# Reading a nanobody interface on a Paenibacillus epimerase

The target was a nucleoside-diphosphate sugar epimerase from Paenibacillus, or possibly one domain of it: MNNLQSKYETLLEEERLLADKIESCEECVEAILDYIAKKADTIHVLTAEEIVSAVHAIGKDLQTELLHVKLERSIVSNKLSGVL

The starting binder was a nanobody (VHH) of 125 residues: DVQLVESGGGLVQPGGSLRLSCAASGFTFSRRAVGWFRQAPGKEREFIGAIVGIEGNTYYADSEQGRFTISRDNSKNTLYLQMNSLRPEDTAVYYCARQSPLLPWWDDANYIRYWGQGTLVTVSS

Here is the predicted structure of the unmutated complex.
Amino acid sequence: MNNLQSKYETLLEEERLLADKIESCEECVEAILDYIAKKADTIHVLTAEEIVSAVHAIGKDLQTELLHVKLERSIVSNKLSGVL
Amino acid sequence: DVQLVESGGGLVQPGGSLRLSCAASGFTFSRRAVGWFRQAPGKEREFIGAIVGIEGNTYYADSEQGRFTISRDNSKNTLYLQMNSLRPEDTAVYYCARQSPLLPWWDDANYIRYWGQGTLVTVSS
Repeated sequence: MNNLQSKYETLLEEERLLADKIESCEECVEAILDYIAKKADTIHVLTAEEIVSAVHAIGKDLQTELLHVKLERSIVSNKLSGVL
Repeated sequence: DVQLVESGGGLVQPGGSLRLSCAASGFTFSRRAVGWFRQAPGKEREFIGAIVGIEGNTYYADSEQGRFTISRDNSKNTLYLQMNSLRPEDTAVYYCARQSPLLPWWDDANYIRYWGQGTLVTVSS
């Protein structure tokens, strides 16, 4: 019981951290796109697209990790309530 | 800088109505998910509903019974909550929040970085 509750709370904090990292990726993409729009005549567009693609890939990997952590927490949550 | 400022709270009699507003700035309002939560004294923040992305699809908590309607005006960067048939148990601080359009768990306050300061709604005779 105490180990399952502690694991549940650890997973919840991991989800919060992953969601925060994903939010940062989204903000970075928006900032880069805004910069590109404002500086299109002075920036190498293909390089800018590569940068956006790299941040997107980081965000996608984080989303996959978040899904796995969320599924694990759902299993722990069911054990905490379903054993009763 | 992301800012969310709620307004429209106050004292209302049971059965009454209120419309809350959330003025948003510092982000592309129409592309994000934005929504409402509330927190009654001694309880955790409870999801009410969200409006998501350019298409403006709305999602409400499973426990909502059609008394509340979420809408937005993208030209004013403003989110609204129309609350009808108010009951004393609706007494709470109401918060707007910016959510990720990429994460489908809009009801999870744990995923939200940006909150308004809240507006108090008191339903009492």

Residues are numbered sequentially along each chain, without an antibody numbering scheme. All structures and binding outcomes here were computed, and none was measured.

The site was a helical surface rich in acidic residues, including target Glu15, Asp20, Glu23, Glu26, Glu27 and Glu30. It also offered the nonpolar Ala19, Leu66 and Leu67 and the basic Lys70 and Arg73. The nanobody engaged it mainly through CDR3, from Arg98 to Tyr114, with help from Arg32 in CDR1. Each candidate was made from the running best and compared with it.

## CDR3 around target Ala19, Leu66 and Lys70

The first candidate carried Y111L. In the starting design, binder Tyr111 hydrogen-bonded to target Glu15 and Lys70 and rested against Glu15, Ala19 and Leu66. The prediction classed the swap as affinity-enhancing, and this candidate became the running best. Leu111 lay against target Glu15, Ala19 and Lys70 without the hydrogen bonds. A compact nonpolar side chain may have suited the alanine and the carbon stems of its charged neighbours better than a polar ring did.

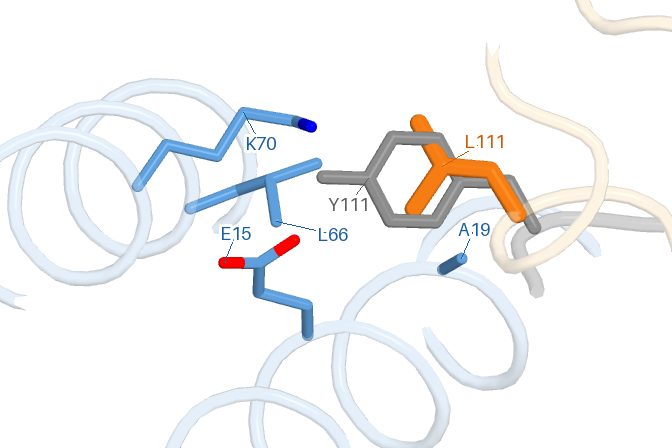
Y111L is shown with the old side chain in gray, the new one in orange, and target Glu15, Ala19, Leu66 and Lys70 in blue. These views use one predicted model apiece and draw its polar contacts as dashes; the text counts only contacts that most of the models share.

The next candidate combined L103F and L111H. Binder Leu103 had touched target Ile22, Gln63 and Leu66, while Leu111 had met Glu15, Ala19 and Lys70. For binding to the target, the pair was predicted to be strongly detrimental. No reliable pose emerged, so there were no new contacts to read. Extra bulk at 103 or polarity at 111 could have contributed.

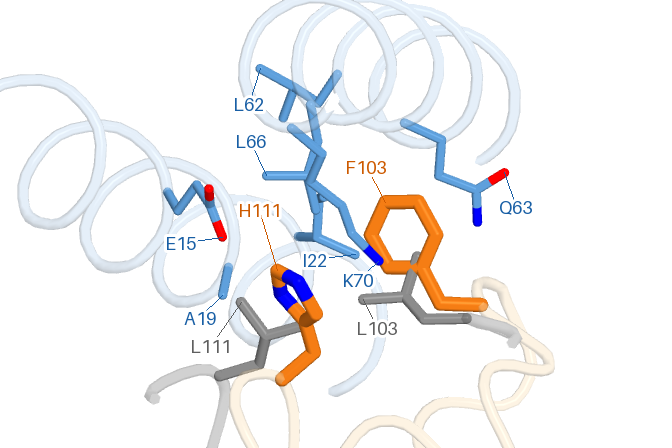
L103F and L111H are shown among target Glu15, Ala19, Ile22, Gln63, Leu66 and Lys70.

W105F changed the binder tryptophan that covered target Leu66, Leu67 and Lys70. For this variant, predicted affinity fell relative to the running best. Phe105 reached the same residues, although binder Leu111 lost contact with target Lys70. The smaller ring probably buried less of this largely nonpolar patch.

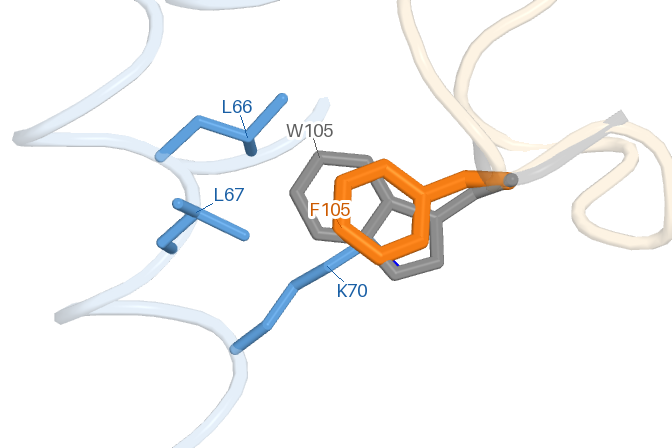
W105F is shown beside target Leu66, Leu67 and Lys70.

## CDR3 along target Leu12 to Glu27 and beside Lys70

D108S and N110M came together. Binder Asp108 had formed a salt bridge with target Lys70 while sitting near the like-charged Glu15. Binder Asn110 had hydrogen-bonded to the backbone of target Leu12 and leaned on Leu12 and Arg16. The swaps yielded a binder predicted to grip far less firmly than the running best, and it could not be placed with confidence. Losing the salt bridge, the hydrogen bond or both may have outweighed any relief of repulsion.

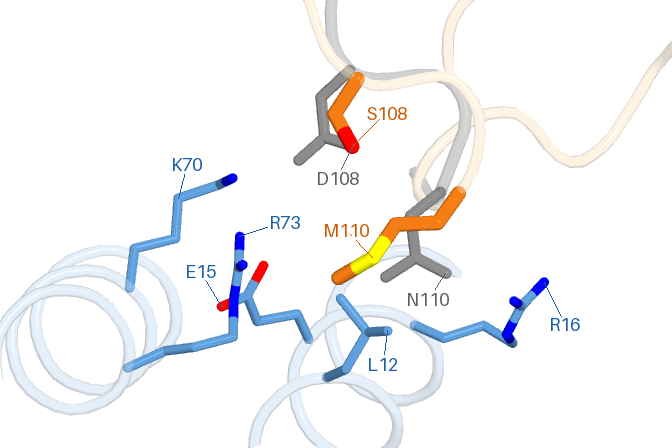
D108S and N110M are laid onto the earlier design's pose, with target Leu12, Glu15, Arg16, Lys70 and Arg73.

L111D put a carboxylate where the binder's leucine had touched target Glu15, Ala19 and Lys70. In this variant, the modelled interaction was greatly weakened. Asp111 kept contact with target Ala19 and formed a salt bridge with Lys70, and binder Asp108 gained one with target Arg73. However, Asp111 also sat close to target Glu15. Repulsion and the cost of stripping water from a charge likely exceeded what the salt bridges returned.

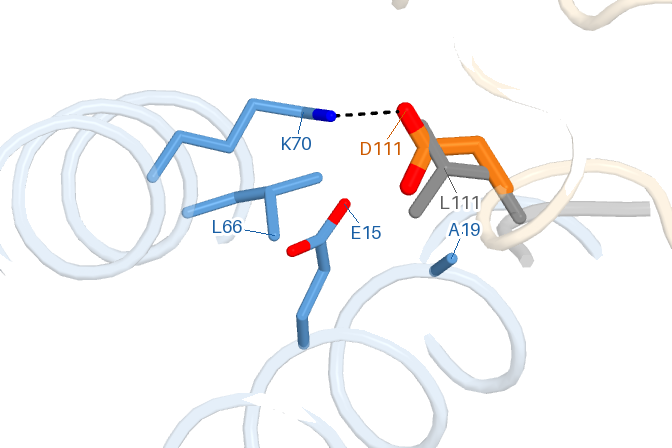
L111D is shown with target Glu15, Ala19, Leu66 and Lys70.

Another candidate paired R98G with W105A. Binder Arg98 had made salt bridges with target Glu23 and Glu27, and Trp105 had lain over target Leu66, Leu67 and Lys70. The computed classification was strongly affinity-reducing, with no dependable pose. The swaps removed both a charge partner and a broad packing surface, and glycine may also have loosened the loop, but these effects could not be separated.

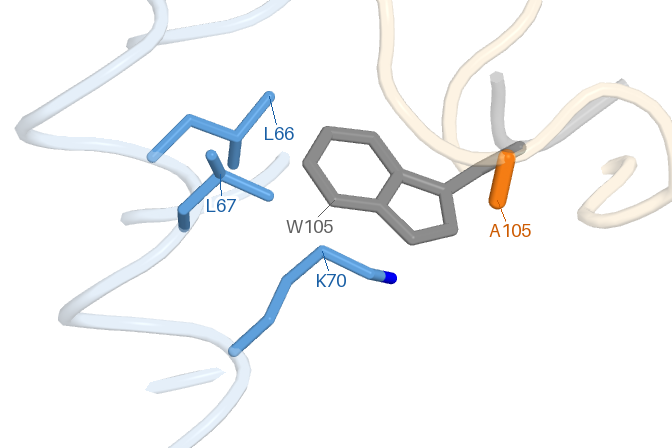
W105A is shown against target Leu66, Leu67 and Lys70.

N110D and L111N altered adjacent binder residues. Asn110 had bonded to the backbone of target Leu12 and touched Arg16, while Leu111 had contacted target Glu15, Ala19 and Lys70. For predicted binding, the combination was highly detrimental, and the arrangement of the complex was uncertain. An aspartate side chain normally cannot donate a hydrogen bond as asparagine does, and position 111 had become polar. Either change might have mattered.

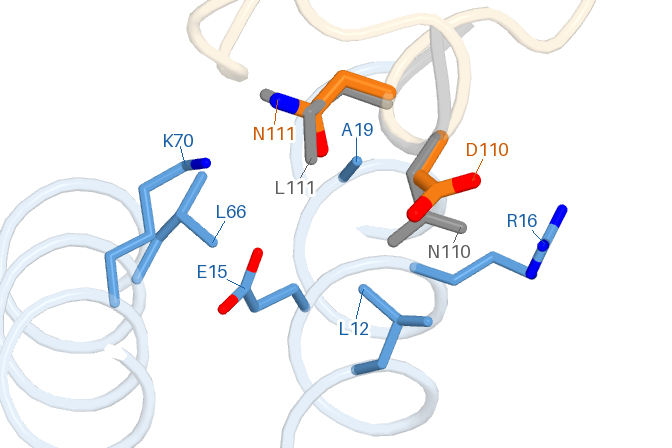
N110D and L111N are overlaid on the earlier design's pose, near target Leu12, Glu15, Arg16, Ala19, Leu66 and Lys70.

N110Q added a methylene to the binder amide that had met the backbone of target Leu12 and lain against Arg16. Computed affinity dropped below that of the running best. Gln110 still touched target Leu12 and Arg16 but hydrogen-bonded to Glu15 instead, and binder Leu111 lost its contact with target Lys70. Asparagine's shorter reach seemed better matched to the target backbone.

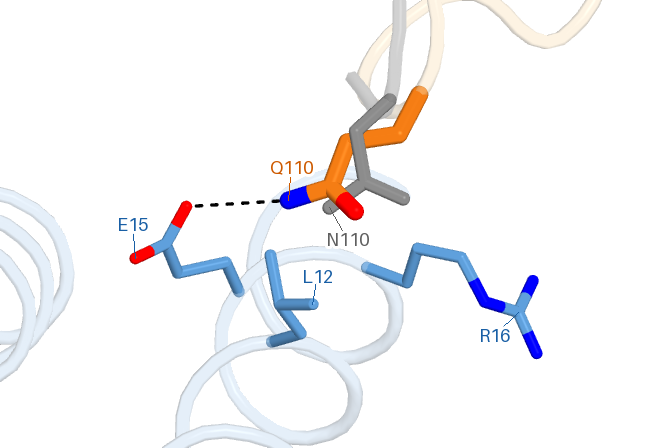
N110Q is shown with target Leu12, Glu15 and Arg16.

R31Y in CDR1 accompanied N110V in CDR3. Binder Arg31 had only grazed target Leu33 and Asp34, whereas Asn110 had its backbone hydrogen bond to target Leu12 and its contact with Arg16. The resulting binder was expected to hold the target much less firmly, and its position was unresolved. Valine's side chain could not supply that hydrogen bond, a plausible cause, though a cost from R31Y could not be excluded.

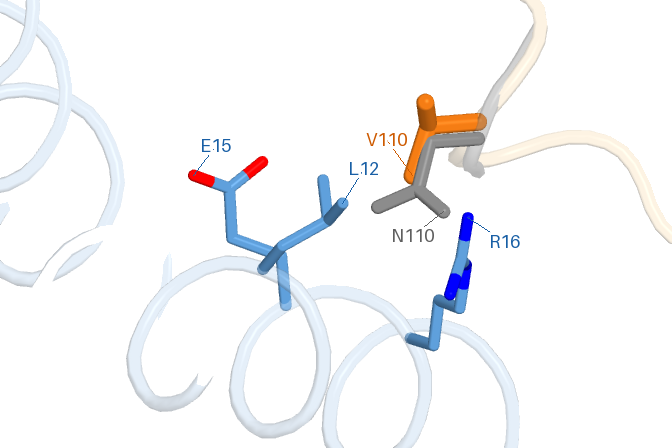
N110V is shown beside target Leu12, Glu15 and Arg16.

## The acidic middle of the site and its neighbours

R98K and L102M were both conservative swaps. Binder Arg98 had paired with target Glu23 and Glu27, and Leu102 had only brushed target Glu26 and Gln63. In this variant, the predicted interaction was roughly preserved, and the running best stayed unchanged. Lys98 kept the salt bridges, and Met102 remained just as peripheral as the leucine. This suggested that either positive side chain could serve at 98.

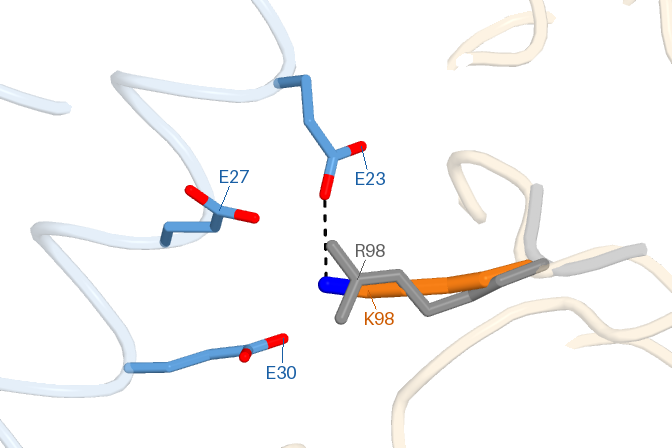
R98K is shown facing target Glu23, Glu27 and Glu30.

R113L replaced a CDR3 arginine that formed a salt bridge with target Asp20 in the running best. The swap was classed as sharply affinity-reducing in the prediction, and no trustworthy pose was obtained. Because it came alone, the loss belonged to position 113. Leucine presumably offered little to an acidic surface that arginine had complemented.

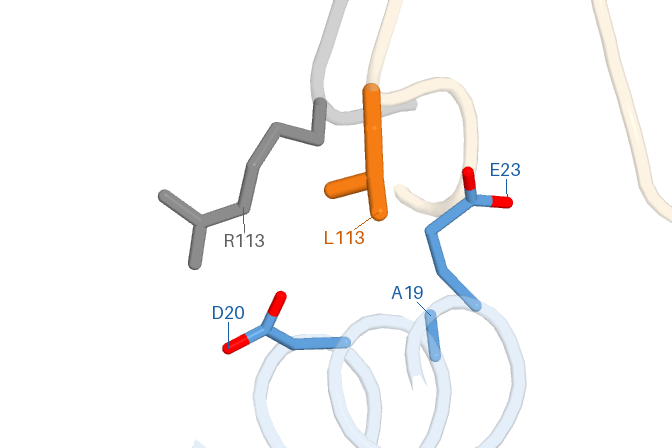
R113L is shown near target Ala19, Asp20 and Glu23.

L102W enlarged the binder residue that had made only glancing contact with target Glu26 and Gln63. For binding to the target, it was predicted to be beneficial, and it joined Y111L in the running best. Trp102 spread across target Cys25, Glu26, Val29, His56 and Gly59. Binder Pro101 also gained contact with target Glu26, while binder Tyr114 lost a hydrogen bond to target Glu27. The indole probably filled room beside the small Gly59 that leucine and methionine had left unused.

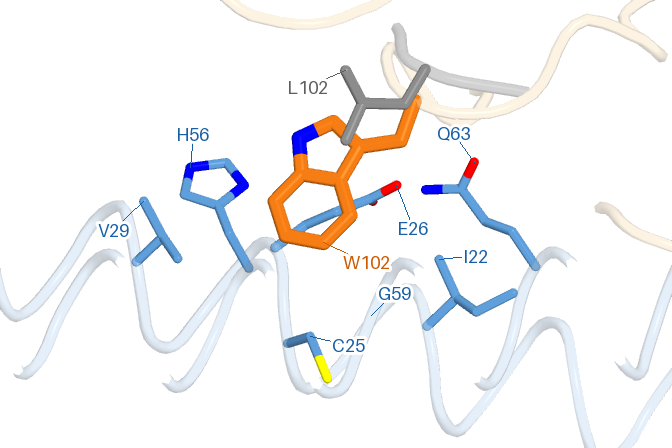
L102W is shown among target Ile22, Cys25, Glu26, Val29, His56, Gly59 and Gln63.

## CDR3 beside target Glu15, Arg16 and Glu26

L111H was then tested alone, in a running best whose Leu111 touched target Glu15 and Ala19. Predicted affinity fell. His111 hydrogen-bonded to target Glu15 and contacted Ala19 and Lys70. Nearby, binder Trp102 gained contact with target Ile22 and a backbone hydrogen bond to Gln63, while binder Leu103 traded target Gln63 and Leu66 for Ala19. As with tyrosine and aspartate, polar bonds at 111 apparently did not make up for leucine's nonpolar fit.

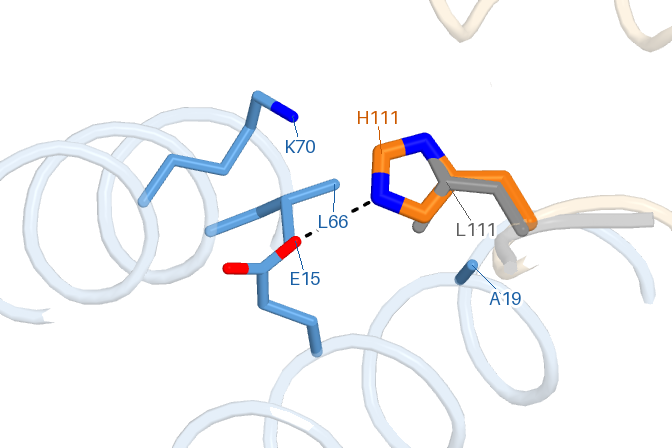
L111H is shown with target Glu15, Ala19, Leu66 and Lys70.

P101I was combined with N110F. Binder Pro101 had rested on target Glu26, and Asn110 had made hydrogen bonds to the backbone of target Leu12 and, through its own backbone, to Arg16. The pair yielded a binder modelled to grip less firmly. Ile101 made a backbone hydrogen bond to target Glu26, and Trp102 picked up target Ile22. Phe110 lay against target Leu12 and Arg16, keeping the bond to Arg16 but losing the one to Leu12. That loss echoed N110Q, although neither swap was isolated here.

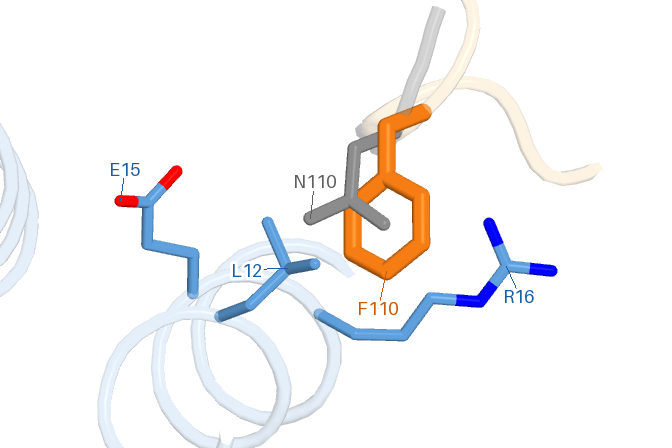
N110F is shown against target Leu12, Glu15 and Arg16.

## CDR1 at target Glu30 and CDR3 at target Leu66

R32Y was combined with P101L. Binder Arg32 had formed salt bridges with target Glu26 and Glu30, and both it and Pro101 had lain against Glu26. In this variant, the predicted interaction was strengthened, and both swaps entered the running best. Tyr32 rested on those glutamates and hydrogen-bonded to Glu30, while the backbone of Leu101 bonded to Glu26.

Binder Arg31 now engaged target Glu30 through packing, a salt bridge and a hydrogen bond to its backbone. Meanwhile, binder Leu103 lost target Gln63 and Leu66, and binder Trp105 lost target Leu67. A closer fit around Glu26 and Glu30 may have outweighed these losses, but the credit belonged to the pair.

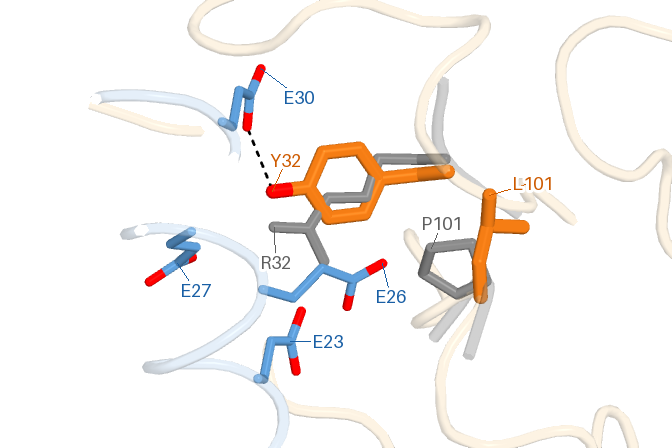
R32Y and P101L are shown along target Glu23, Glu26, Glu27 and Glu30.

W105M replaced the binder indole, which now touched target Leu66 and Lys70, with a flexible chain. Its computed classification was affinity-reducing. Met105 retained only target Lys70, which binder Leu111 also came to touch. Taken with W105F, this suggested that the patch favoured tryptophan's breadth over smaller hydrophobic side chains.

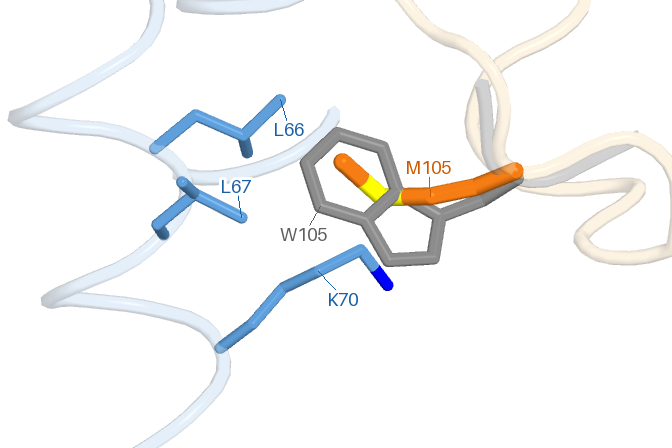
W105M is shown beside target Leu66, Leu67 and Lys70.

Y32D changed the binder tyrosine that lay on target Glu26 and Glu30 and hydrogen-bonded to the latter. For binding, the swap was predicted to be detrimental. Asp32 found no lasting partner. Target Glu30 lost its hydrogen bond from the backbone of binder Thr28, as well as its packing and backbone hydrogen bond with binder Arg31. Binder Trp105, Asp108 and Asn110 gained contacts with target Leu67, Arg73 and Leu12, respectively, without offsetting the loss. The glutamates likely repelled the new carboxylate and unsettled CDR1.

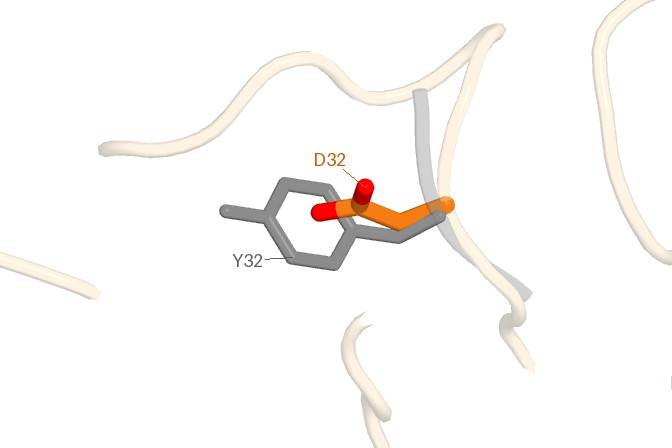
Y32D is shown with the old binder laid onto the new pose and no target residue near enough to draw.

## The whole interface

The best design overall carried R32Y, P101L, L102W and Y111L. It was predicted to bind far better than the start, with a confidently modelled interface.

Its sequence was: DVQLVESGGGLVQPGGSLRLSCAASGFTFSRYAVGWFRQAPGKEREFIGAIVGIEGNTYYADSEQGRFTISRDNSKNTLYLQMNSLRPEDTAVYYCARQSLWLPWWDDANLIRYWGQGTLVTVSS

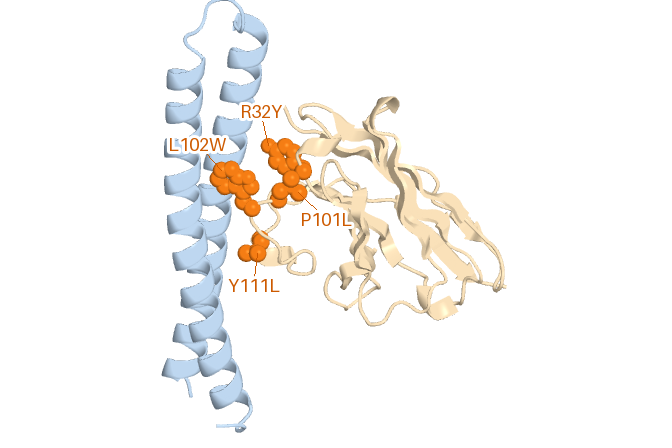
The final complex is shown with the target in pale blue, the binder in pale orange, and side chains that differ from the start as orange spheres.

The predictions favoured positive charge opposite the target's acidic middle. Binder Arg113 faced target Asp20 and Glu27, and Arg98 faced target Glu23 and Glu27, where lysine also appeared acceptable. Around target Glu26 and Glu30, they favoured binder Tyr32 and Leu101 as a pair, supported by Thr28, Arg31 and Ser100.

The preferred packing residues differed by position. Tryptophan suited binder position 102, reaching target Val29, His56 and Gly59, and position 105, over target Leu66 and Lys70. Leucine suited 111, against target Ala19. Asparagine at 110 supplied a hydrogen bond to the backbone of target Leu12. Binder Leu103 and Asp108 were retained, though neither was tested alone.

The predictions argued against acidic side chains at binder positions 32 and 111, polar rings at 111, smaller residues at 105, a longer amide at 110 and leucine in place of the charge at 113. On this surface, they favoured side chains that matched local shape and charge, even over alternatives that added a hydrogen bond or salt bridge.